The site on this PaaI family thioesterase from Negativicutes poses a problem of mixed chemistry. Its strands and adjoining loops present acidic, basic and hydrophobic side chains together, so a binder must cover the nonpolar groups without stranding the charged ones. The binder here is a 112-residue nanobody. All structures and outcomes below are computational predictions, with no experimental check.

Target sequence: MEDWPAFIKDHFSTLPFFQFMEATVVHTARGQATIKLPMKPEYSNTYGIVHGGVVTALVDMAAGVALRTLKVRIVTVEVSTNYFEPVALDEELTAEARLVQEGRKILHADVQVFTREGKLVARGKTIYYIRGEDSAEYYGGPVK

Starting nanobody: EVQLVESGGGLVQAGGSLRLSCVASGITIKNNALAWYRQPPGNERDWVATISLQVTGYADSVKGRFTVSRDNAKNTLYLQMNSLEPEDTATYYCWDDWENIWGQGTLVTVSS

Computed backbone of the complex, before any changes:
Amino acid sequence: MEDWPAFIKDHFSTLPFFQFMEATVVHTARGQATIKLPMKPEYSNTYGIVHGGVVTALVDMAAGVALRTLKVRIVTVEVSTNYFEPVALDEELTAEARLVQEGRKILHADVQVFTREGKLVARGKTIYYIRGEDSAEYYGGPVK
Amino acid sequence: EVQLVESGGGLVQAGGSLRLSCVASGITIKNNALAWYRQPPGNERDWVATISLQVTGYADSVKGRFTVSRDNAKNTLYLQMNSLEPEDTATYYCWDDWENIWGQGTLVTVSS
């Protein structure tokens, strides 16, 4: 695949979890991804704001897409999220993820989360373990 | 060492314009989330504007009057402030989320 980040961008938009959450991958490049996620009423906590677990899921989703642009298969080791602001149920979040450190087996990615207006409301630090090289066949593509 | 240094503040009449600069050293600001905040006298720091890889955003109070931009070759963040109002009087700070660092601030005073 001559443009692997573009392949990743297009393919992740069709995954069932991304479709269920209505997540859209709007940008990819090597070690980078941007994802938009609209909030839903089902995401409410007891106080009527978005549950922190939803923001952490977005952090993991964005980092995962960003790191898969390196053409590697990965598993999550750690996701850490710092929350700065509550998130309203009618919000759309944008997450920007970038590769921070590319080790032999371990990848680090950081994620920043913004409101529709562009205000930073959370950040995440993530660690992933590399399981091997990736290819289009894991995504239903031609066998090579 | 990592530093952010703001400049361009000063006294200006209402309706006037200023351009603030924030020069980064010790880091590369390309692809970072960068923001301007301001602290009016006696008040808390308020978000003003953000620029990142895919995000550009403004607080409602400055939308249409302020423009955030950056010059990656000069490693500099800018805030163009037009149609200034007395309520814009504040110390303006730039901030890099990636490194979690703030500049020293630059004072903007808008007189009636």
């Amino acid at each position: 695949m001559e443009d692997w980040p573009a392949f990743i961008k297009d393919h992740f938009s069709t995954l069932p979890f991304f479709q269920f959450m209505e997540a859209t991958v709007v940008h990819t490049a090597r070690g980078q991804a941007t994802i938009k996620l609209p909030m839903k009423p089902e995401y409410s906590n007891t106080y009527g704001i978005v549950h922190g677990g939803v923001v952490t899921a977005l952090v993991d989703m964005a980092a995962g897409v960003a790191l898969r642009t390196l053409k590697v298969r990965i598993v999550t080791v750690e996701v850490s999220t710092n929350y700065f602001e509550p998130v309203a149920l009618d919000e759309e979040l944008t997450a920007e993820a970038r590769l921070v450190q590319e080790g032999r087996k371990i990848l680090h990615a950081d994620v920043q989360v913004f409101t529709r207006e562009g205000k930073l409301v959370a950040r995440g630090k993530t660690i992933y373990y590399i399981r091997g090289e990736d290819s289009a066949e894991y995504y239903g593509g031609p066998v090579k | 060492e990592v530093q952010l240094v703001e400049s361009g503040g000063g006294l200006v009449q209402a309706g006037g314009s200023l351009r603030l600069s924030c020069v980064a050293s010790g880091i590369t600001i390309k692809n970072n989330a960068l923001a301007w905040y301001r602290q009016p006298p006696g008040n808390e720091r308020d978000w003003v504007a953000t620029i990142s890889l895919q995000v550009t955003g403004y607080a409602d109070s400055v939308k249409g009057r302020f423009t955030v931009s950056r010059d990656n070759a000069k490693n500099t963040l800018y805030l163009q402030m037009n149609s200034l109002e007395p309520e814009d009087t504040a110390t303006y700070y730039c901030w890099d989320d990636w490194e979690n660092i703030w500049g020293q601030g630059t004072l903007v005073t808008v007189s009636s």

Residues are numbered sequentially along each chain, not by an antibody scheme. Every substitution is made in the nanobody, on the best design so far, called the incumbent.

## Trial 1: position 55

The first substitution is V to D at position 55 in CDR2. The valine rests against target T94, E96, F114 and G118, and its backbone hydrogen-bonds to E96. Relative to the starting design, the change weakens the predicted association, and no reliable pose emerges. A carboxylate is probably ill suited to lying between an aromatic ring and another acid.

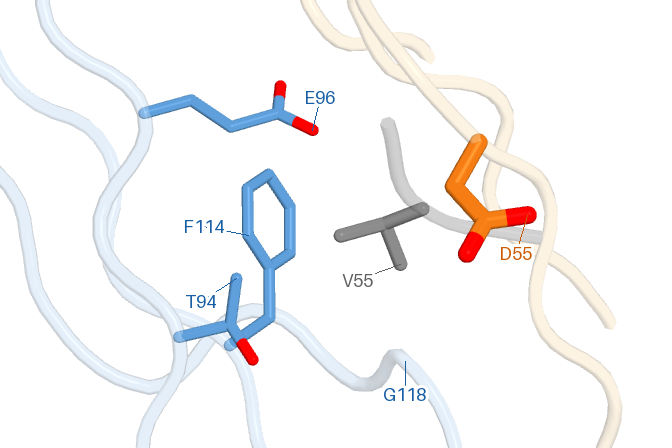
V to D at position 55 near target T94, E96, F114 and G118, with the old side chain gray, the new one orange and target residues blue. The close-ups each come from a single predicted structure, whose polar contacts are dashed; the description keeps to bonds found in a majority of the models.

## Trial 2: position 97

D to G at position 97 alters CDR3. The aspartate hydrogen-bonds to target Q112, touches L120, and forms a salt bridge and a backbone hydrogen bond with R123. For predicted binding, the substitution is beneficial, and it is kept. Glycine makes little contact, but binder N31 now meets target R98, A33 gains a backbone hydrogen bond to Q112, and W95 reaches F84. Binder L53 and W98 lose target Q32 and V100, respectively. Removing the side chain may allow a resettling worth more than the salt bridge.

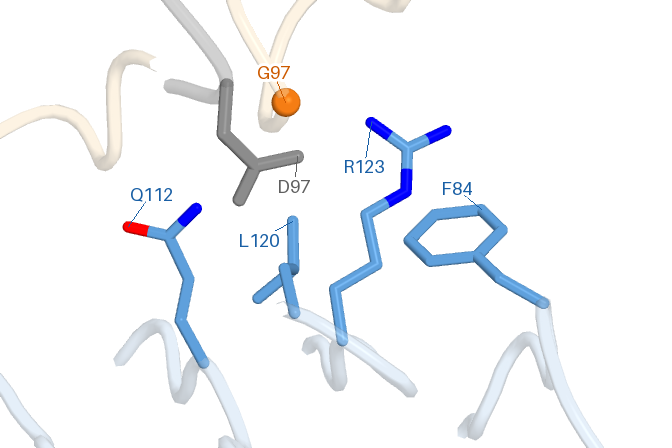
D to G at position 97, with target F84, Q112, L120 and R123.

## Trial 3: positions 50 and 52

T to R at position 50 accompanies S to T at position 52, both in CDR2. Both original residues touch target F114; T50 hydrogen-bonds to the G118 backbone and S52 to E96. The variant is predicted to bind far worse and has no dependable pose. Crowding around F114 is plausible, although the two effects cannot be separated.

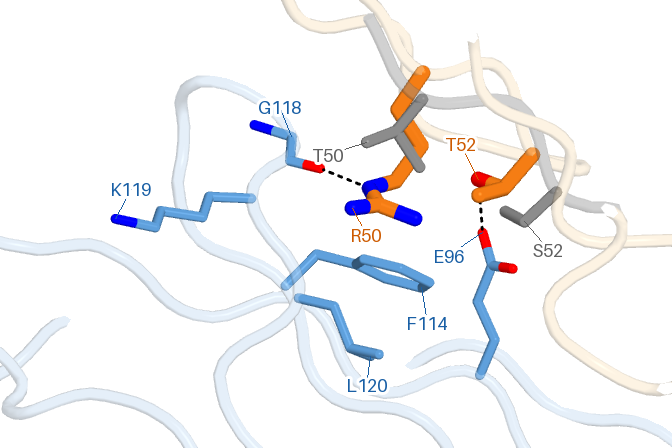
T to R at position 50 and S to T at position 52, with target E96, F114 and G118.

## Trial 4: position 33

A to V at position 33 enlarges a CDR1 residue that contacts target F114 and L120 and hydrogen-bonds through its backbone to Q112. The substitution weakens the modelled association. Valine touches Q112 and F114 but loses L120 and the hydrogen bond. Binder N31 also leaves target R98, while D60 gains a backbone hydrogen bond to E117. The branched side chain may hold CDR1 away from the surface.

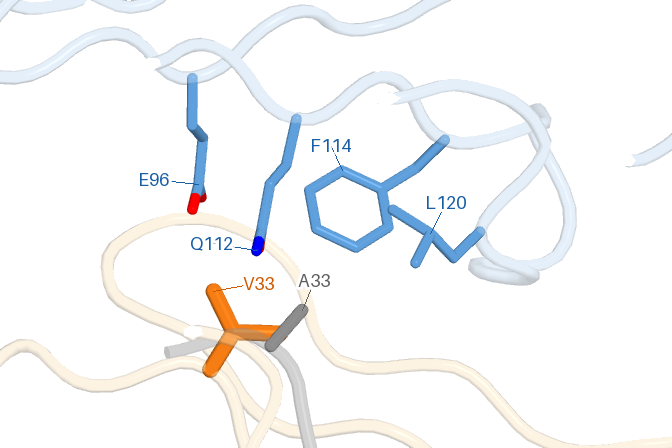
A to V at position 33, with target Q112, F114 and L120.

## Trial 5: position 52

S to G at position 52 removes a side chain that hydrogen-bonds to target E96 and lies against F114. The effect on computed binding is favorable, and the variant becomes the incumbent. Glycine only grazes those residues. Binder L53 now leans on target R98, while Q54 stops packing against E96. Extra room or backbone freedom may help CDR2 settle.

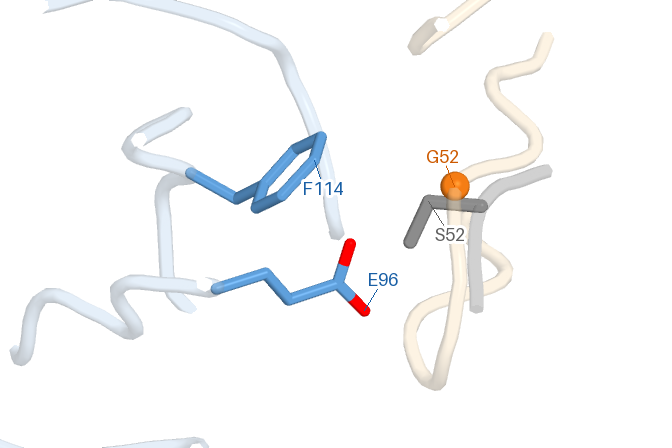
S to G at position 52, with target E96 and F114.

## Trial 6: position 53

L to V at position 53 shortens a CDR2 residue that contacts target R98 and makes a backbone hydrogen bond to E96. The variant is expected to bind worse. The hydrogen bond survives, but the R98 contact goes. Binder Q54 gains target T34, and A33 no longer packs against Q112. Valine is probably too short to reach the arginine.

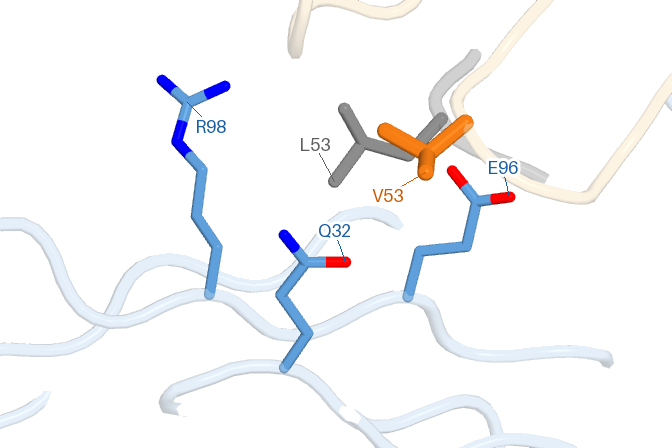
L to V at position 53, with target Q32, E96 and R98.

## Trial 7: position 98

W to S at position 98 replaces a CDR3 tryptophan that spreads over target D110, Q112, R123, G124 and K125, with a backbone hydrogen bond to R123. The substitution strengthens the predicted association and is carried forward. Serine keeps that bond and adds one to Q112, although binder Y58 loses its backbone pairing with target E117. This largely charged patch may accommodate a small hydroxyl more easily than a bulky ring.

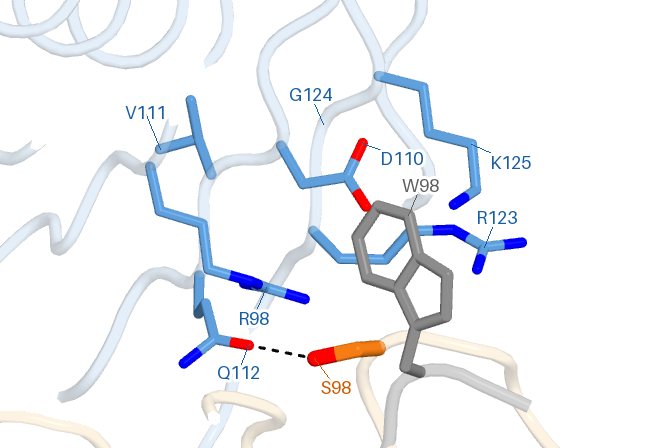
W to S at position 98, with target D110, Q112, R123, G124 and K125.

## Trial 8: position 31

N to D at position 31 adds a charge to CDR1, where the asparagine touches target R98 and hydrogen-bonds to it through the backbone. For predicted binding, the change is essentially inconsequential, and the incumbent stands. Aspartate keeps the contact but loses the hydrogen bond, and no salt bridge appears despite the opposite charges.

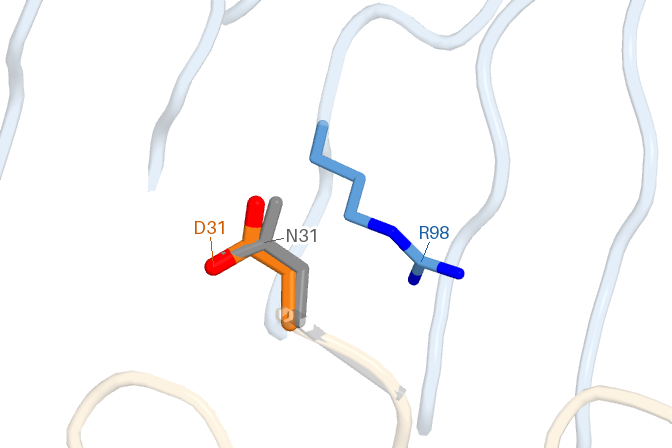
N to D at position 31, with target R98.

## Trial 9: position 57

G to M at position 57 adds a long side chain in CDR2, where glycine only brushes target E117 and G118. The variant is predicted to bind much worse, and its placement becomes uncertain. There may be no room for methionine beside this target loop, or CDR2 may need a backbone conformation that glycine permits.

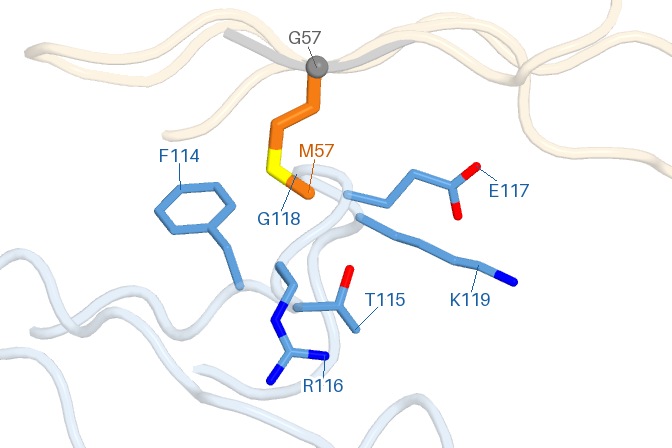
G to M at position 57, overlaid on the incumbent's pose, with target F114, E117, G118 and K119.

## Trial 10: position 32

N to K at position 32 replaces a CDR1 residue that hydrogen-bonds to target R98. Relative to the incumbent, the modelled association weakens. Lysine puts a positive charge near the arginine in place of the hydrogen bond, and binder N31 and L53 both stop packing against it. Repulsion probably disturbs this whole cluster.

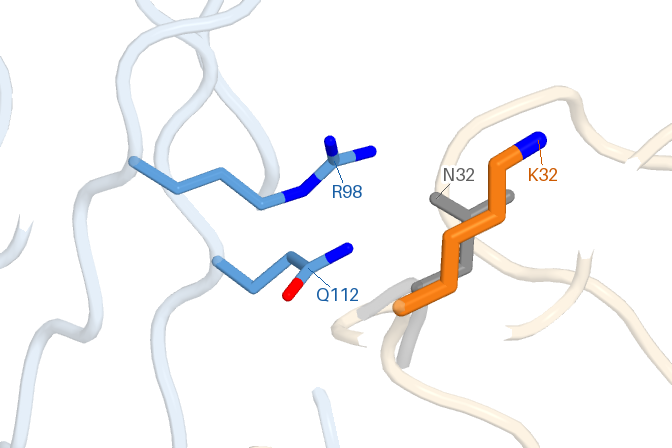
N to K at position 32, with target R98 and Q112.

## Trial 11: positions 31 and 50

N to D at position 31 is paired with T to S at position 50. N31 contacts target R98, including through a backbone hydrogen bond; T50 touches F114 and hydrogen-bonds to the G118 backbone. The pair benefits predicted binding, and both substitutions are retained. D31 keeps the R98 interactions and adds a backbone hydrogen bond to target Q112. S50 preserves the G118 bond but releases F114. Since D31 alone made little difference, losing the threonine methyl may ease the fit, either independently or together with D31; S50 is not tested alone.

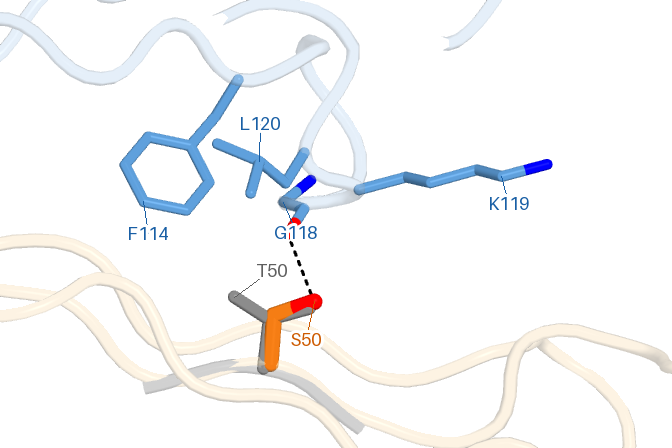
T to S at position 50, with target F114, G118, K119 and L120.

## Trial 12: position 54

Q to F at position 54 changes a CDR2 residue that lies against target H27 and forms a backbone hydrogen bond with E96. The variant is expected to bind about equally well and is not adopted. Phenylalanine reproduces both interactions, suggesting that the backbone matters more here than the side chain.

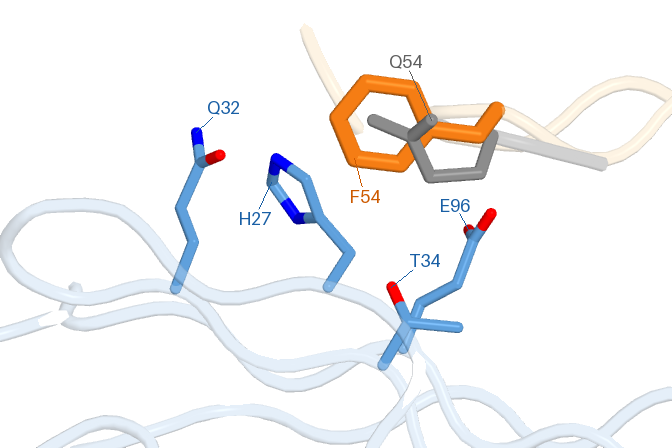
Q to F at position 54, with target H27, Q32, T34 and E96.

## Trial 13: positions 33 and 53

A to W at position 33 is combined with L to Y at position 53. A33 sits against target Q112, F114 and L120, and L53 against E96 and R98; their backbones hydrogen-bond to Q112 and E96, respectively. The predicted association weakens greatly, leaving no credible pose. The rings probably overfill the interface. The earlier valine result casts suspicion on position 33, but neither change is isolated.

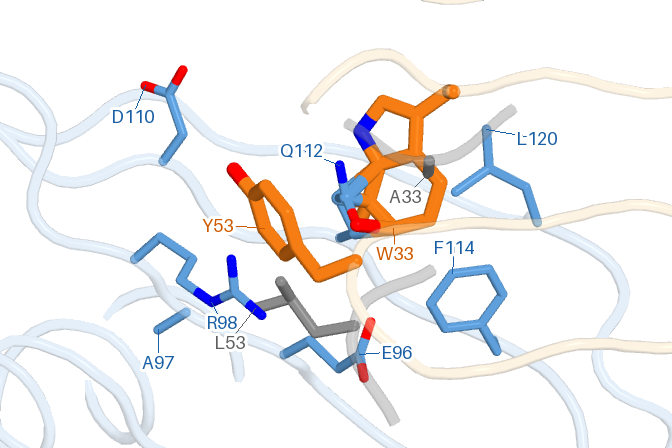
A to W at position 33 and L to Y at position 53, with target E96, R98, Q112, F114 and L120.

## Trial 14: position 55

V to R at position 55 replaces the valine that contacts target T94, E96 and F114 and hydrogen-bonds to E96 through its backbone. For computed binding, this is very harmful. Arginine touches E96 and F114 without forming a salt bridge, and loses T94 and the hydrogen bond. Binder Q54 gains hydrogen bonds to target H27 and Q32, but A33 loses its bond to Q112. With both charges disfavored, the position appears to need a compact nonpolar group.

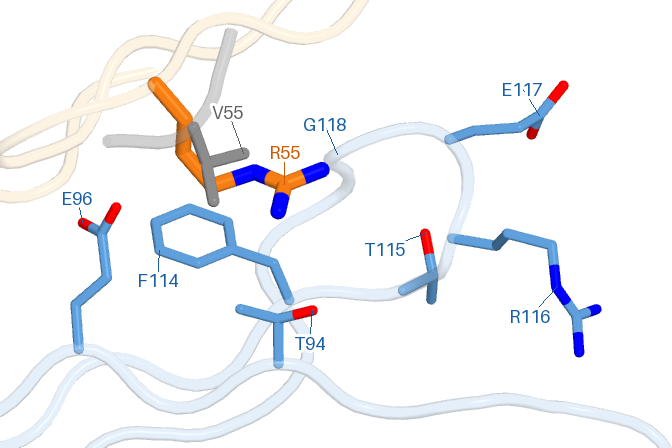
V to R at position 55, with target T94, E96 and F114.

## Trial 15: position 100

N to D at position 100 alters a CDR3 residue in only marginal contact with target F84 and R123. The variant is predicted to bind about as well, so the incumbent remains. Aspartate merely skims R123, probably too loosely for its charge to matter.

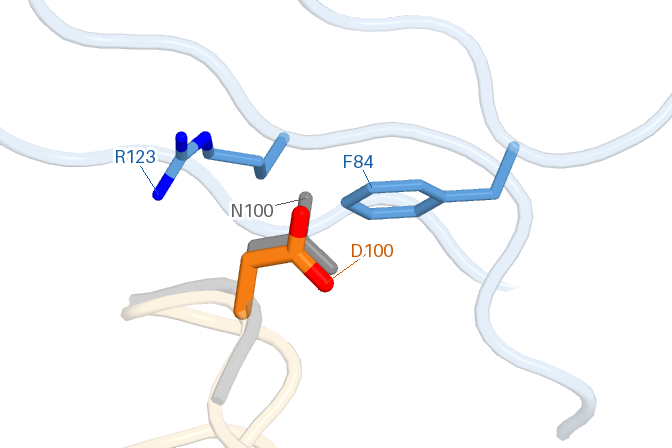
N to D at position 100, with target F84 and R123.

## Trial 16: position 33

A to V at position 33 is now made on the current incumbent, whose alanine contacts target Q112, F114 and L120 and has a backbone hydrogen bond to Q112. The modelled association weakens sharply. Valine keeps the packing, but binder residues 33 and 31 both lose their hydrogen bonds to Q112. Binder N32 loses its bond to target R98 and L53 its packing against E96, although Y58 regains its backbone pairing with E117. Again, added bulk seems to displace CDR1.

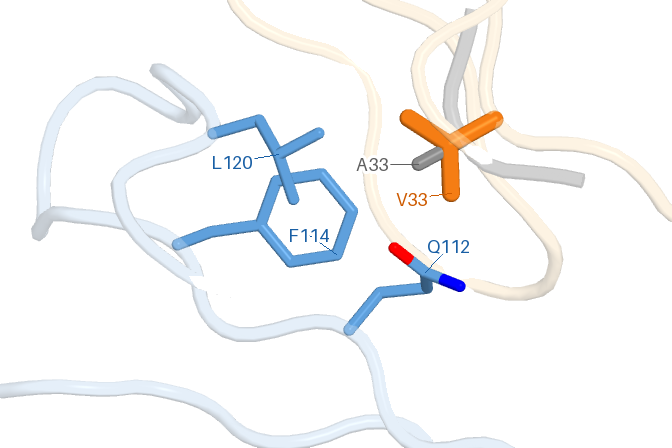
A to V at position 33, with target Q112, F114 and L120.

## The resulting design

The best design is that of trial 11, carrying D31, S50, G52, G97 and S98. It is predicted to bind far better than the starting nanobody, with a confidently modelled interface.

Final nanobody: EVQLVESGGGLVQAGGSLRLSCVASGITIKDNALAWYRQPPGNERDWVASIGLQVTGYADSVKGRFTVSRDNAKNTLYLQMNSLEPEDTATYYCWDGSENIWGQGTLVTVSS

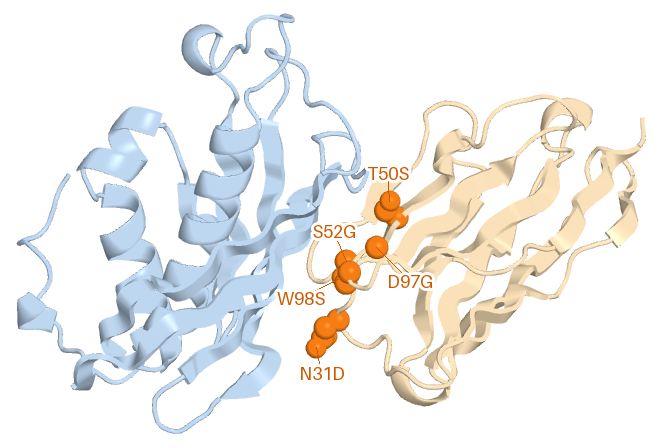
The final complex, with the target pale blue, the binder pale orange and side chains that differ from the start as orange spheres.

The predictions favor a close fit anchored by backbone hydrogen bonds: binder residues 53 to 55 to target E96, 31 and 33 to Q112, and 98 to R123. Around target F114, they favor alanine at binder position 33 and a compact nonpolar valine at 55. Beside target R98, they favor a hydrogen-bonding asparagine at 32 and the reach of leucine at 53. Glycine suits positions 52, 57 and 97, and serine suits 98 and, alongside D31, position 50. Positions 54 and 100 tolerate the alternatives tried.

Binder W47 against target E117 to K119, W95 against F84 and L120, and a salt bridge from E99 to K125 also carry the modelled interface, though none is varied. The predictions argue against bulk at 33 or 57, either charge at 55, a positive charge at 32, and assuming that a nearby opposite charge will yield a useful salt bridge.